Substitutions in a minibinder against a PKD domain-containing protein

The target is a PKD domain-containing protein from Bacteria division WOR-3.

Target sequence: MSIRRAWRAGVLVLLGACEMAGPLGGENHRPWSPAVSGPSAALVGERLEFSVVVFDPDGDRVRVFVAWGDGDTSDYGEFVFSGAEVIFEHSYREPGTFSISARCHDLEPKFSDWSRPRAVSVTRP

Starting minibinder sequence: RLRELKGRFDVRLFRKDGTEYRLEDYLVYEDEDDDDVFYIRRPDVKGVSIRITAENYTAIITKR

Here is the predicted structure of the unmutated complex.
């Protein structure tokens, strides 16, 4: 199905007839720790993609920060909607086993805990 | 294989629960191998994109 047409042809105009579903009447809560997935093995210089899913219990926008475990960090992405799957690209310059973690924060900012670390084993081609 | 669509787009995403997200001024990439997935990215942010699936969203994509 081409995106030049209405993708999935589902058209429903949802008006904000009520206020946003977010922080009505409640205290803003910190985002949840993001979920990180991706390859567990790689070659030096290989361009890798990691999937990071974010969630904020108040429906607030958040942005993600990734620590690659090799001394580099991602740039922050833009603030994204809760539930977004954000794809980060990275390549490792040296062989080794690296521990990847991510965290996000909302606009206040309130910070999530770091994600569970995941290991990536990098070898020479 | 990703194919970048020419131009900038506004994207309206609808979740199954009726929640709508409005995302303005994005680059859009089609996955030539999977009609049920596309990616969007801000022009000024490299190496970071958002993966949108038909499993989770209905989308209206409008060229600016």

All structures and changes in binding described here are computational predictions, not measurements.

The first candidate changes the binder from D to P at position 35 and from G to R at position 47. The calculation strongly disfavors it. In the starting design, binder D35 only grazes target W7, while binder G47 makes a backbone hydrogen bond with target E89. The candidate cannot be placed reliably on the target, so there are no new contacts to show which loop substitution is responsible. The starting design remains the running best.

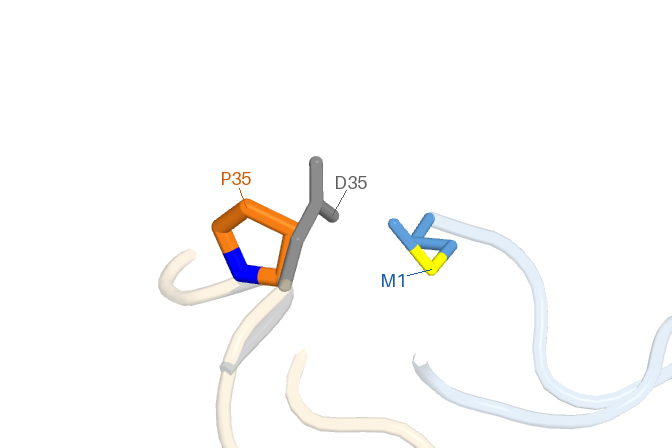
D to P at position 35 is overlaid on the earlier design's pose near target M1, with the old side chain in gray, the new one in orange and the target in blue. In every panel, a dashed line is a polar contact in that particular model; the text goes by what most predictions agree on, which may be fewer bonds.

With V to I at position 48, the modelled interaction gets stronger. In the binder's fifth strand, valine rests against target F88, and isoleucine keeps that contact while also reaching target D75 and G77. The extra carbon probably fills space beside this target loop. The binder shifts, giving up hydrogen bonds from its R15 and Y26 to target S82 and E78, respectively. This candidate becomes the running best.

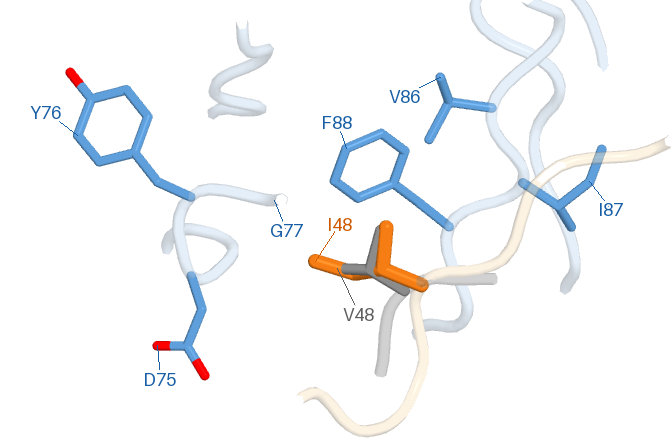
V to I at position 48 is shown with target D75, Y76, G77, V86, I87 and F88.

Substituting F to L at position 38 is predicted to diminish binding. In the running best, this fourth-strand phenylalanine has no consistent partner, whereas leucine meets target W7 in a shifted pose. The added contact does not explain the decline, and F38 is retained.

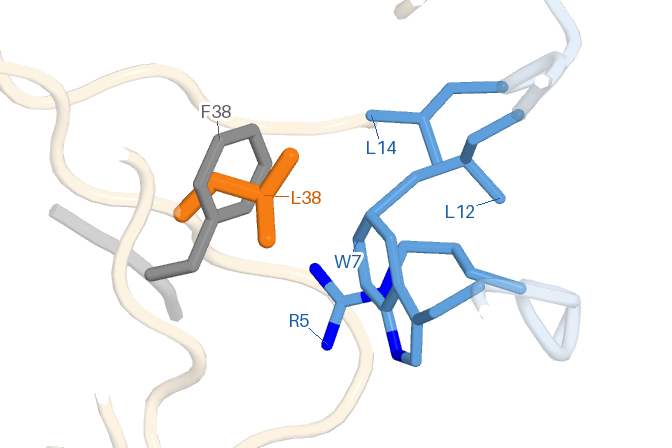
F to L at position 38 is shown with target R5, W7, L12 and L14.

The next candidate combines F to Y at position 9 with R to K at position 42, and is favored by the calculation. Position 9, in the binder's second strand, makes no stable target contact with either ring. At loop position 42, lysine lies against target E78 as arginine did, keeping a positive charge near the acid. The pose shifts and brings binder A54 against target W7, but the gain cannot be assigned to either substitution. Both enter the running best.

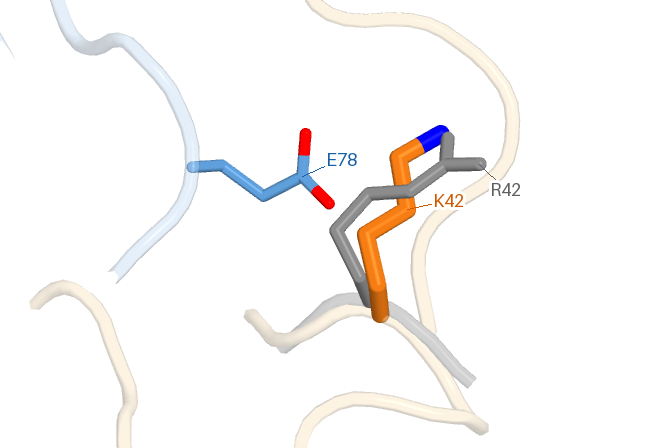
R to K at position 42 is shown beside target E78, with the old binder overlaid on the new pose.

On its own, D to P at position 35 leaves predicted binding about the same. A backbone hydrogen bond between this binder residue and target W7 disappears, as do the contacts of binder A54 and A59 with that tryptophan, so these interactions seem to contribute little. The result also points to arginine at position 47 as the likelier problem in the first candidate, although the surrounding sequence has since changed. The proline is not kept.

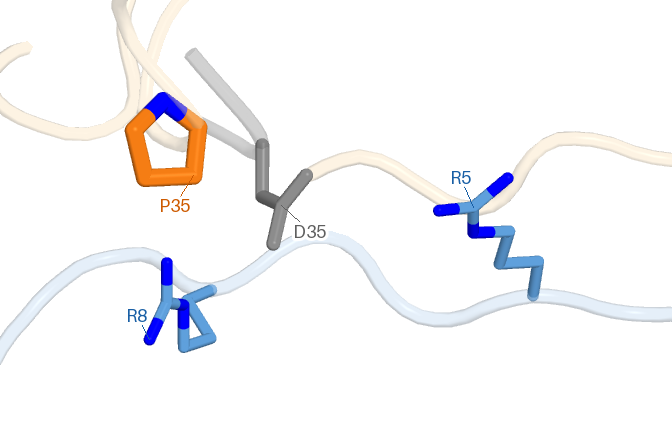
D to P at position 35 is shown with target R5 and R8.

Changing Y to H at position 9 is predicted to boost binding. The pose shifts, but neither residue engages the target consistently, so the contacts leave the gain unexplained. H9 is carried into the running best.

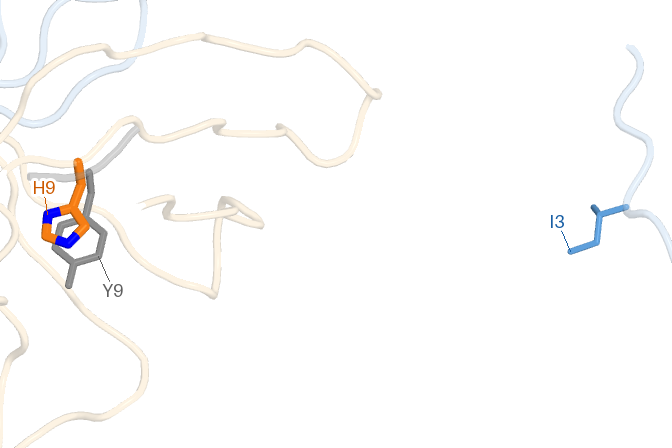
Y to H at position 9 is shown with target I3.

When K to R at position 42 accompanies R to H at position 51, the modelled interaction gets much weaker. No dependable pose emerges. In the running best, R51 of the fifth strand forms a backbone hydrogen bond and a salt bridge with target E85, and lies along both that residue and target I87. Histidine is shorter and mostly uncharged, making it a poor replacement. Since earlier designs accommodate R42, the loss of R51 is the more plausible cause, though it is not tested alone. Neither substitution is kept.

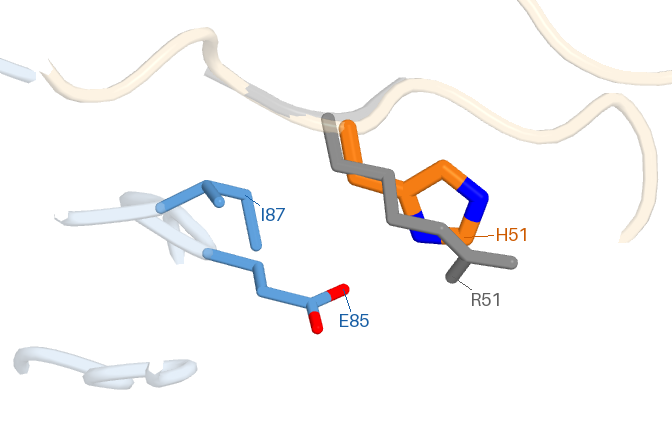
R to H at position 51 is overlaid on the earlier design's pose beside target E85 and I87.

The reversal I to V at position 48 is disfavored by the calculation. The pose shifts, and valine still touches target F88 but no longer reaches target D75 or G77. This mirrors the earlier result and supports the inference that isoleucine's extra reach matters. I48 stays.

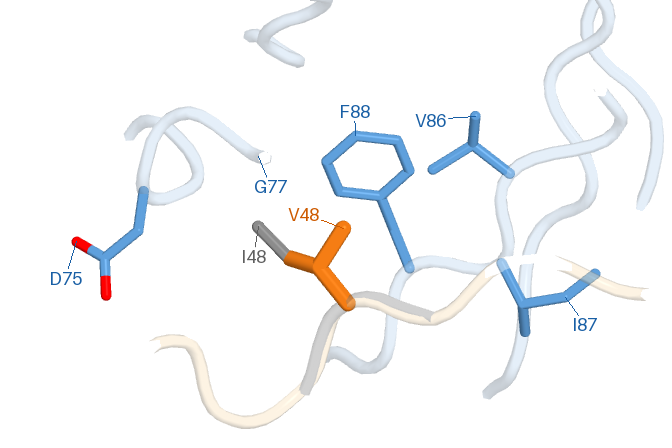
I to V at position 48 is shown with target D75, G77 and F88 among its neighbors, with the old binder overlaid on the new pose.

At the same site, I to K at position 48 is predicted to diminish binding sharply. Isoleucine's fit against target D75, G77 and F88 gives way to a complex with no reliable arrangement. Although target D75 offers an opposite charge, the site appears to need a nonpolar side chain, perhaps because burying lysine's charge is costly. The running best is unchanged.

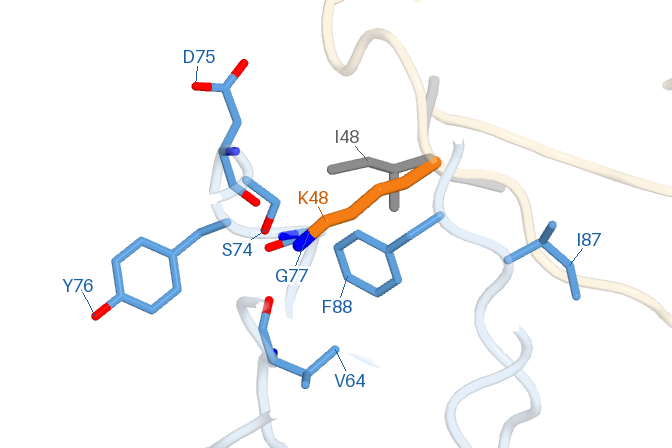
I to K at position 48 is overlaid on the earlier design's pose among target residues including D75, Y76, G77 and F88.

Pairing K to D at position 6 with G to N at position 47 makes little difference to the modelled interaction. Binder loop position 6 has no regular target partner before or after. Binder N47 preserves the backbone hydrogen bond to target E89 and also rests against it, so glycine is not essential here. In the shifted pose, binder D36 forms a salt bridge with target R8, and binder A59 a backbone hydrogen bond with target W7. Binder D44 moves away from the like charge of target E78, but binder R12 approaches that of target R4. These effects may cancel, and the candidate is set aside.

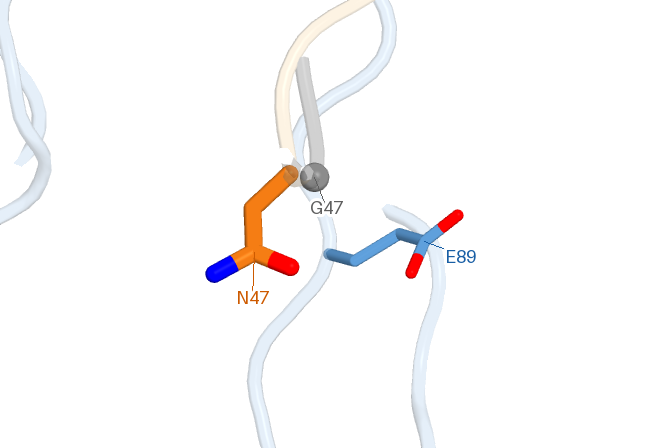
G to N at position 47 is shown beside target E89, with the old binder overlaid on the new pose.

Combining V to L at position 45 with G to N at position 47 makes the modelled interaction stronger. Binder V45 only brushes target Y76 and E78, whereas the longer leucine settles against target G77, whose lack of a side chain leaves the backbone accessible. Binder N47 again contacts target E89, and a shift again separates binder D44 from target E78. Comparison with the preceding candidate suggests that leucine makes the difference, but neither substitution is isolated. Both join the running best.

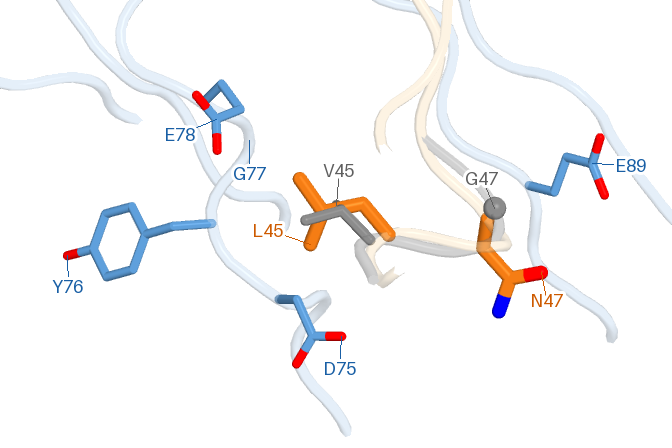
G to N at position 47 and V to L at position 45 are shown with target D75, Y76, G77, E78 and E89.

A candidate with Y to I at position 21 and L to W at position 23 is strongly disfavored by the calculation. Both original residues, in the binder's third strand, press against target F81. Isoleucine maintains its contact but tryptophan does not. Binder L13 also loses target F81, and binder L45 loses target G77, while binder T58 gains a hydrogen bond to the backbone of target W7. The altered shapes probably disrupt the hydrophobic cluster around the phenylalanine. Y21 and L23 are retained.

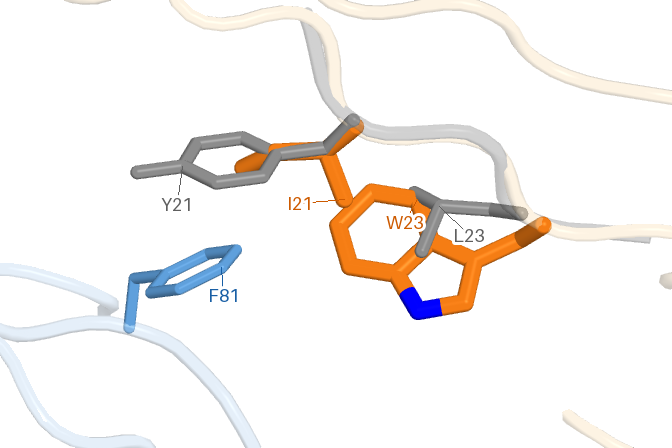
Y to I at position 21 and L to W at position 23 are shown with target F81, with the old binder overlaid on the new pose.

Together, L to E at position 45 and N to D at position 47 are predicted to diminish binding greatly. The original loop residues touch target G77 and E89, while the candidate has no trustworthy pose. Repulsion is a reasonable explanation, since the new acids would face a surface bearing target D75, E78 and E89. The running best stands.

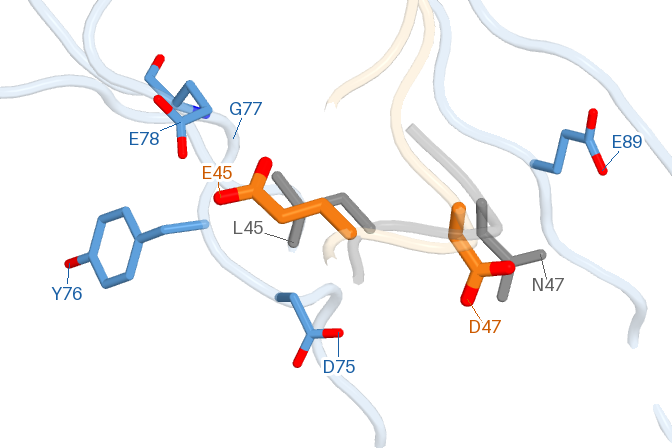
L to E at position 45 and N to D at position 47 are overlaid on the earlier design's pose with target D75, Y76, G77, E78 and E89.

After Y to D at position 57, the modelled interaction becomes far weaker. Tyrosine in this binder loop leans on target F81, but aspartate finds no lasting contact and the binder adopts a different pose. A small, charged side chain presumably cannot replace the ring's broad packing surface. Y57 is kept.

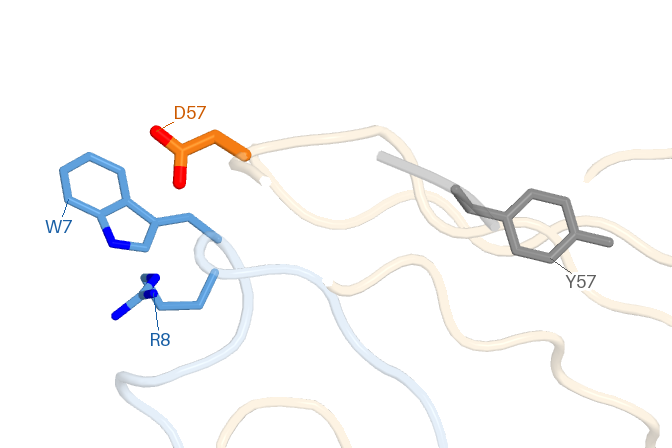
Y to D at position 57 is shown with target W7 and R8, with the old binder overlaid on the new pose.

The combination of Y to S at position 26 and Y to F at position 57 is disfavored by the calculation. In the binder's third strand, serine loses tyrosine's marginal contact with target E78. Binder F57 still meets target F81, which gains binder I52 as a neighbor but loses binder L23, and binder R15 regains its hydrogen bond to target S82. The cost could come from the missing ring at position 26, the missing hydroxyl at position 57, or both. Neither substitution is adopted.

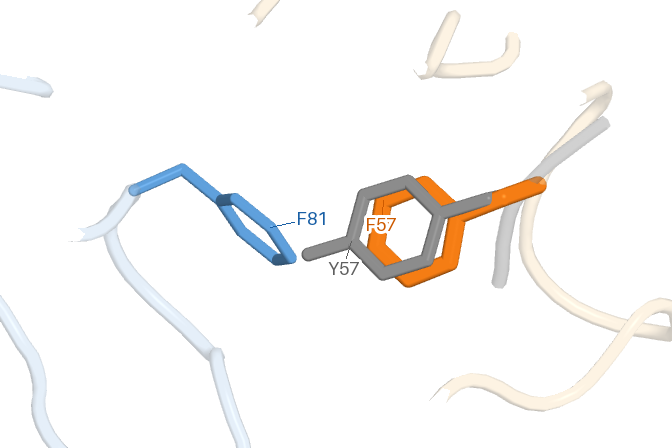
Y to F at position 57 is shown beside target F81, with the old binder overlaid on the new pose.

With Y to R at position 26 and S to V at position 49, predicted binding falls steeply. Binder R26 gains a salt bridge to target E78, and binder V49, in the fifth strand, adds packing against target I87 while keeping the backbone hydrogen bond to it. However, binder L23 loses target F81 and binder Y39 loses target I87. The lost packing may outweigh the local gains, though the substitutions cannot be judged separately. The running best is unchanged.

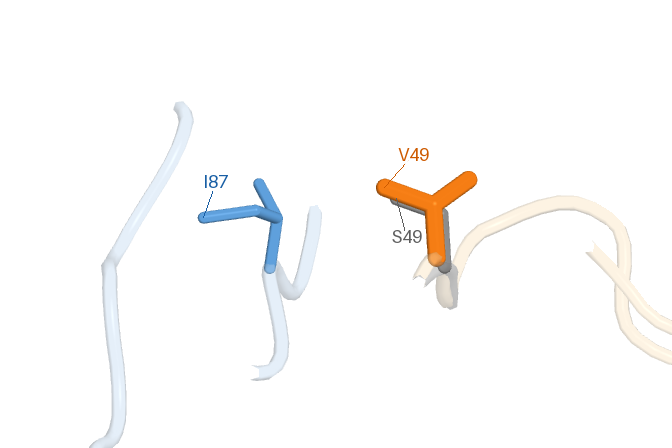
S to V at position 49 is shown beside target I87, with the old binder overlaid on the new pose.

Introducing L to F at position 13 and Y to E at position 26 weakens the modelled interaction. Position 13, in the binder's second strand, contacts target F81 with either side chain, but binder E26 sits near the like charge of target E78 and the pose is different. Repulsion, the bulkier ring or both may be responsible. Neither substitution is carried forward.

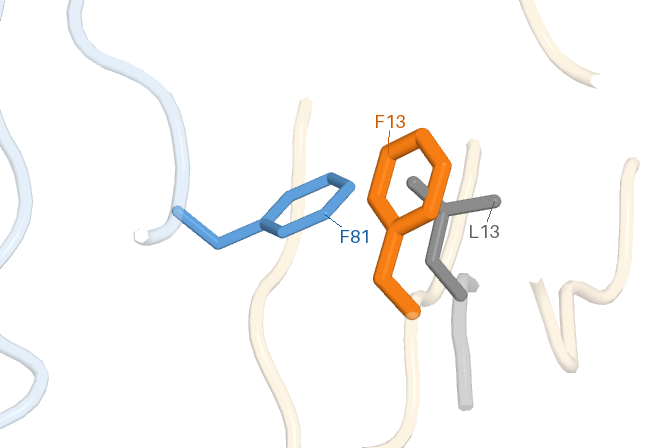
L to F at position 13 is shown beside target F81, with the old binder overlaid on the new pose.

The best design overall carries F to H at position 9, R to K at position 42, V to L at position 45, G to N at position 47 and V to I at position 48. The calculation strongly favors it over the starting design, and its interface is predicted with confidence.

Final sequence: RLRELKGRHDVRLFRKDGTEYRLEDYLVYEDEDDDDVFYIRKPDLKNISIRITAENYTAIITKR

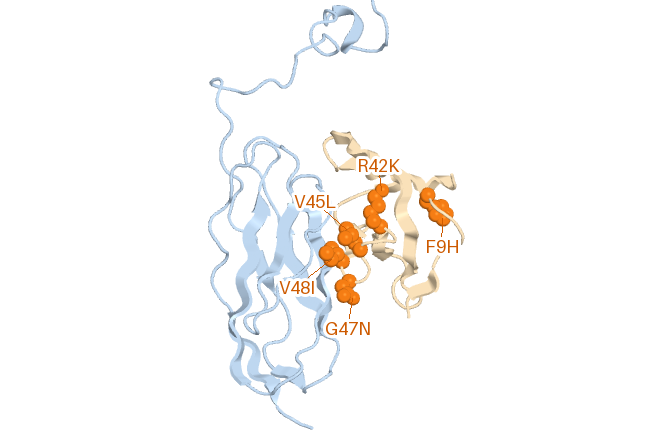
The whole final complex is shown with the target in pale blue, the binder in pale orange and the side chains that differ from the start as orange spheres.

Against this target, the predictions favor a binder that pairs its backbone at positions 47, 49 and 51 with target E89, I87 and E85, respectively. Along that segment they favor a nonpolar residue at position 48, with isoleucine reaching target D75, G77 and F88, and apparently a long, positive residue at position 51 for target E85. The preferred binder loop sets K42 against target E78, L45 against target G77 and a neutral N47 against target E89. Binder L13, Y21, L23 and Y57 supply aliphatic and aromatic surfaces around target F81, while binder Y39 covers target I87 alongside the small S49. Histidine is preferred at binder position 9 for reasons the contacts do not reveal.

The predictions argue against lysine at binder position 48 and aspartate at position 57. On the less direct evidence of paired substitutions, they also discourage acids at positions 45 and 47, arginine at position 47, replacing Y26, and adding new contacts at the expense of the packing around target F81.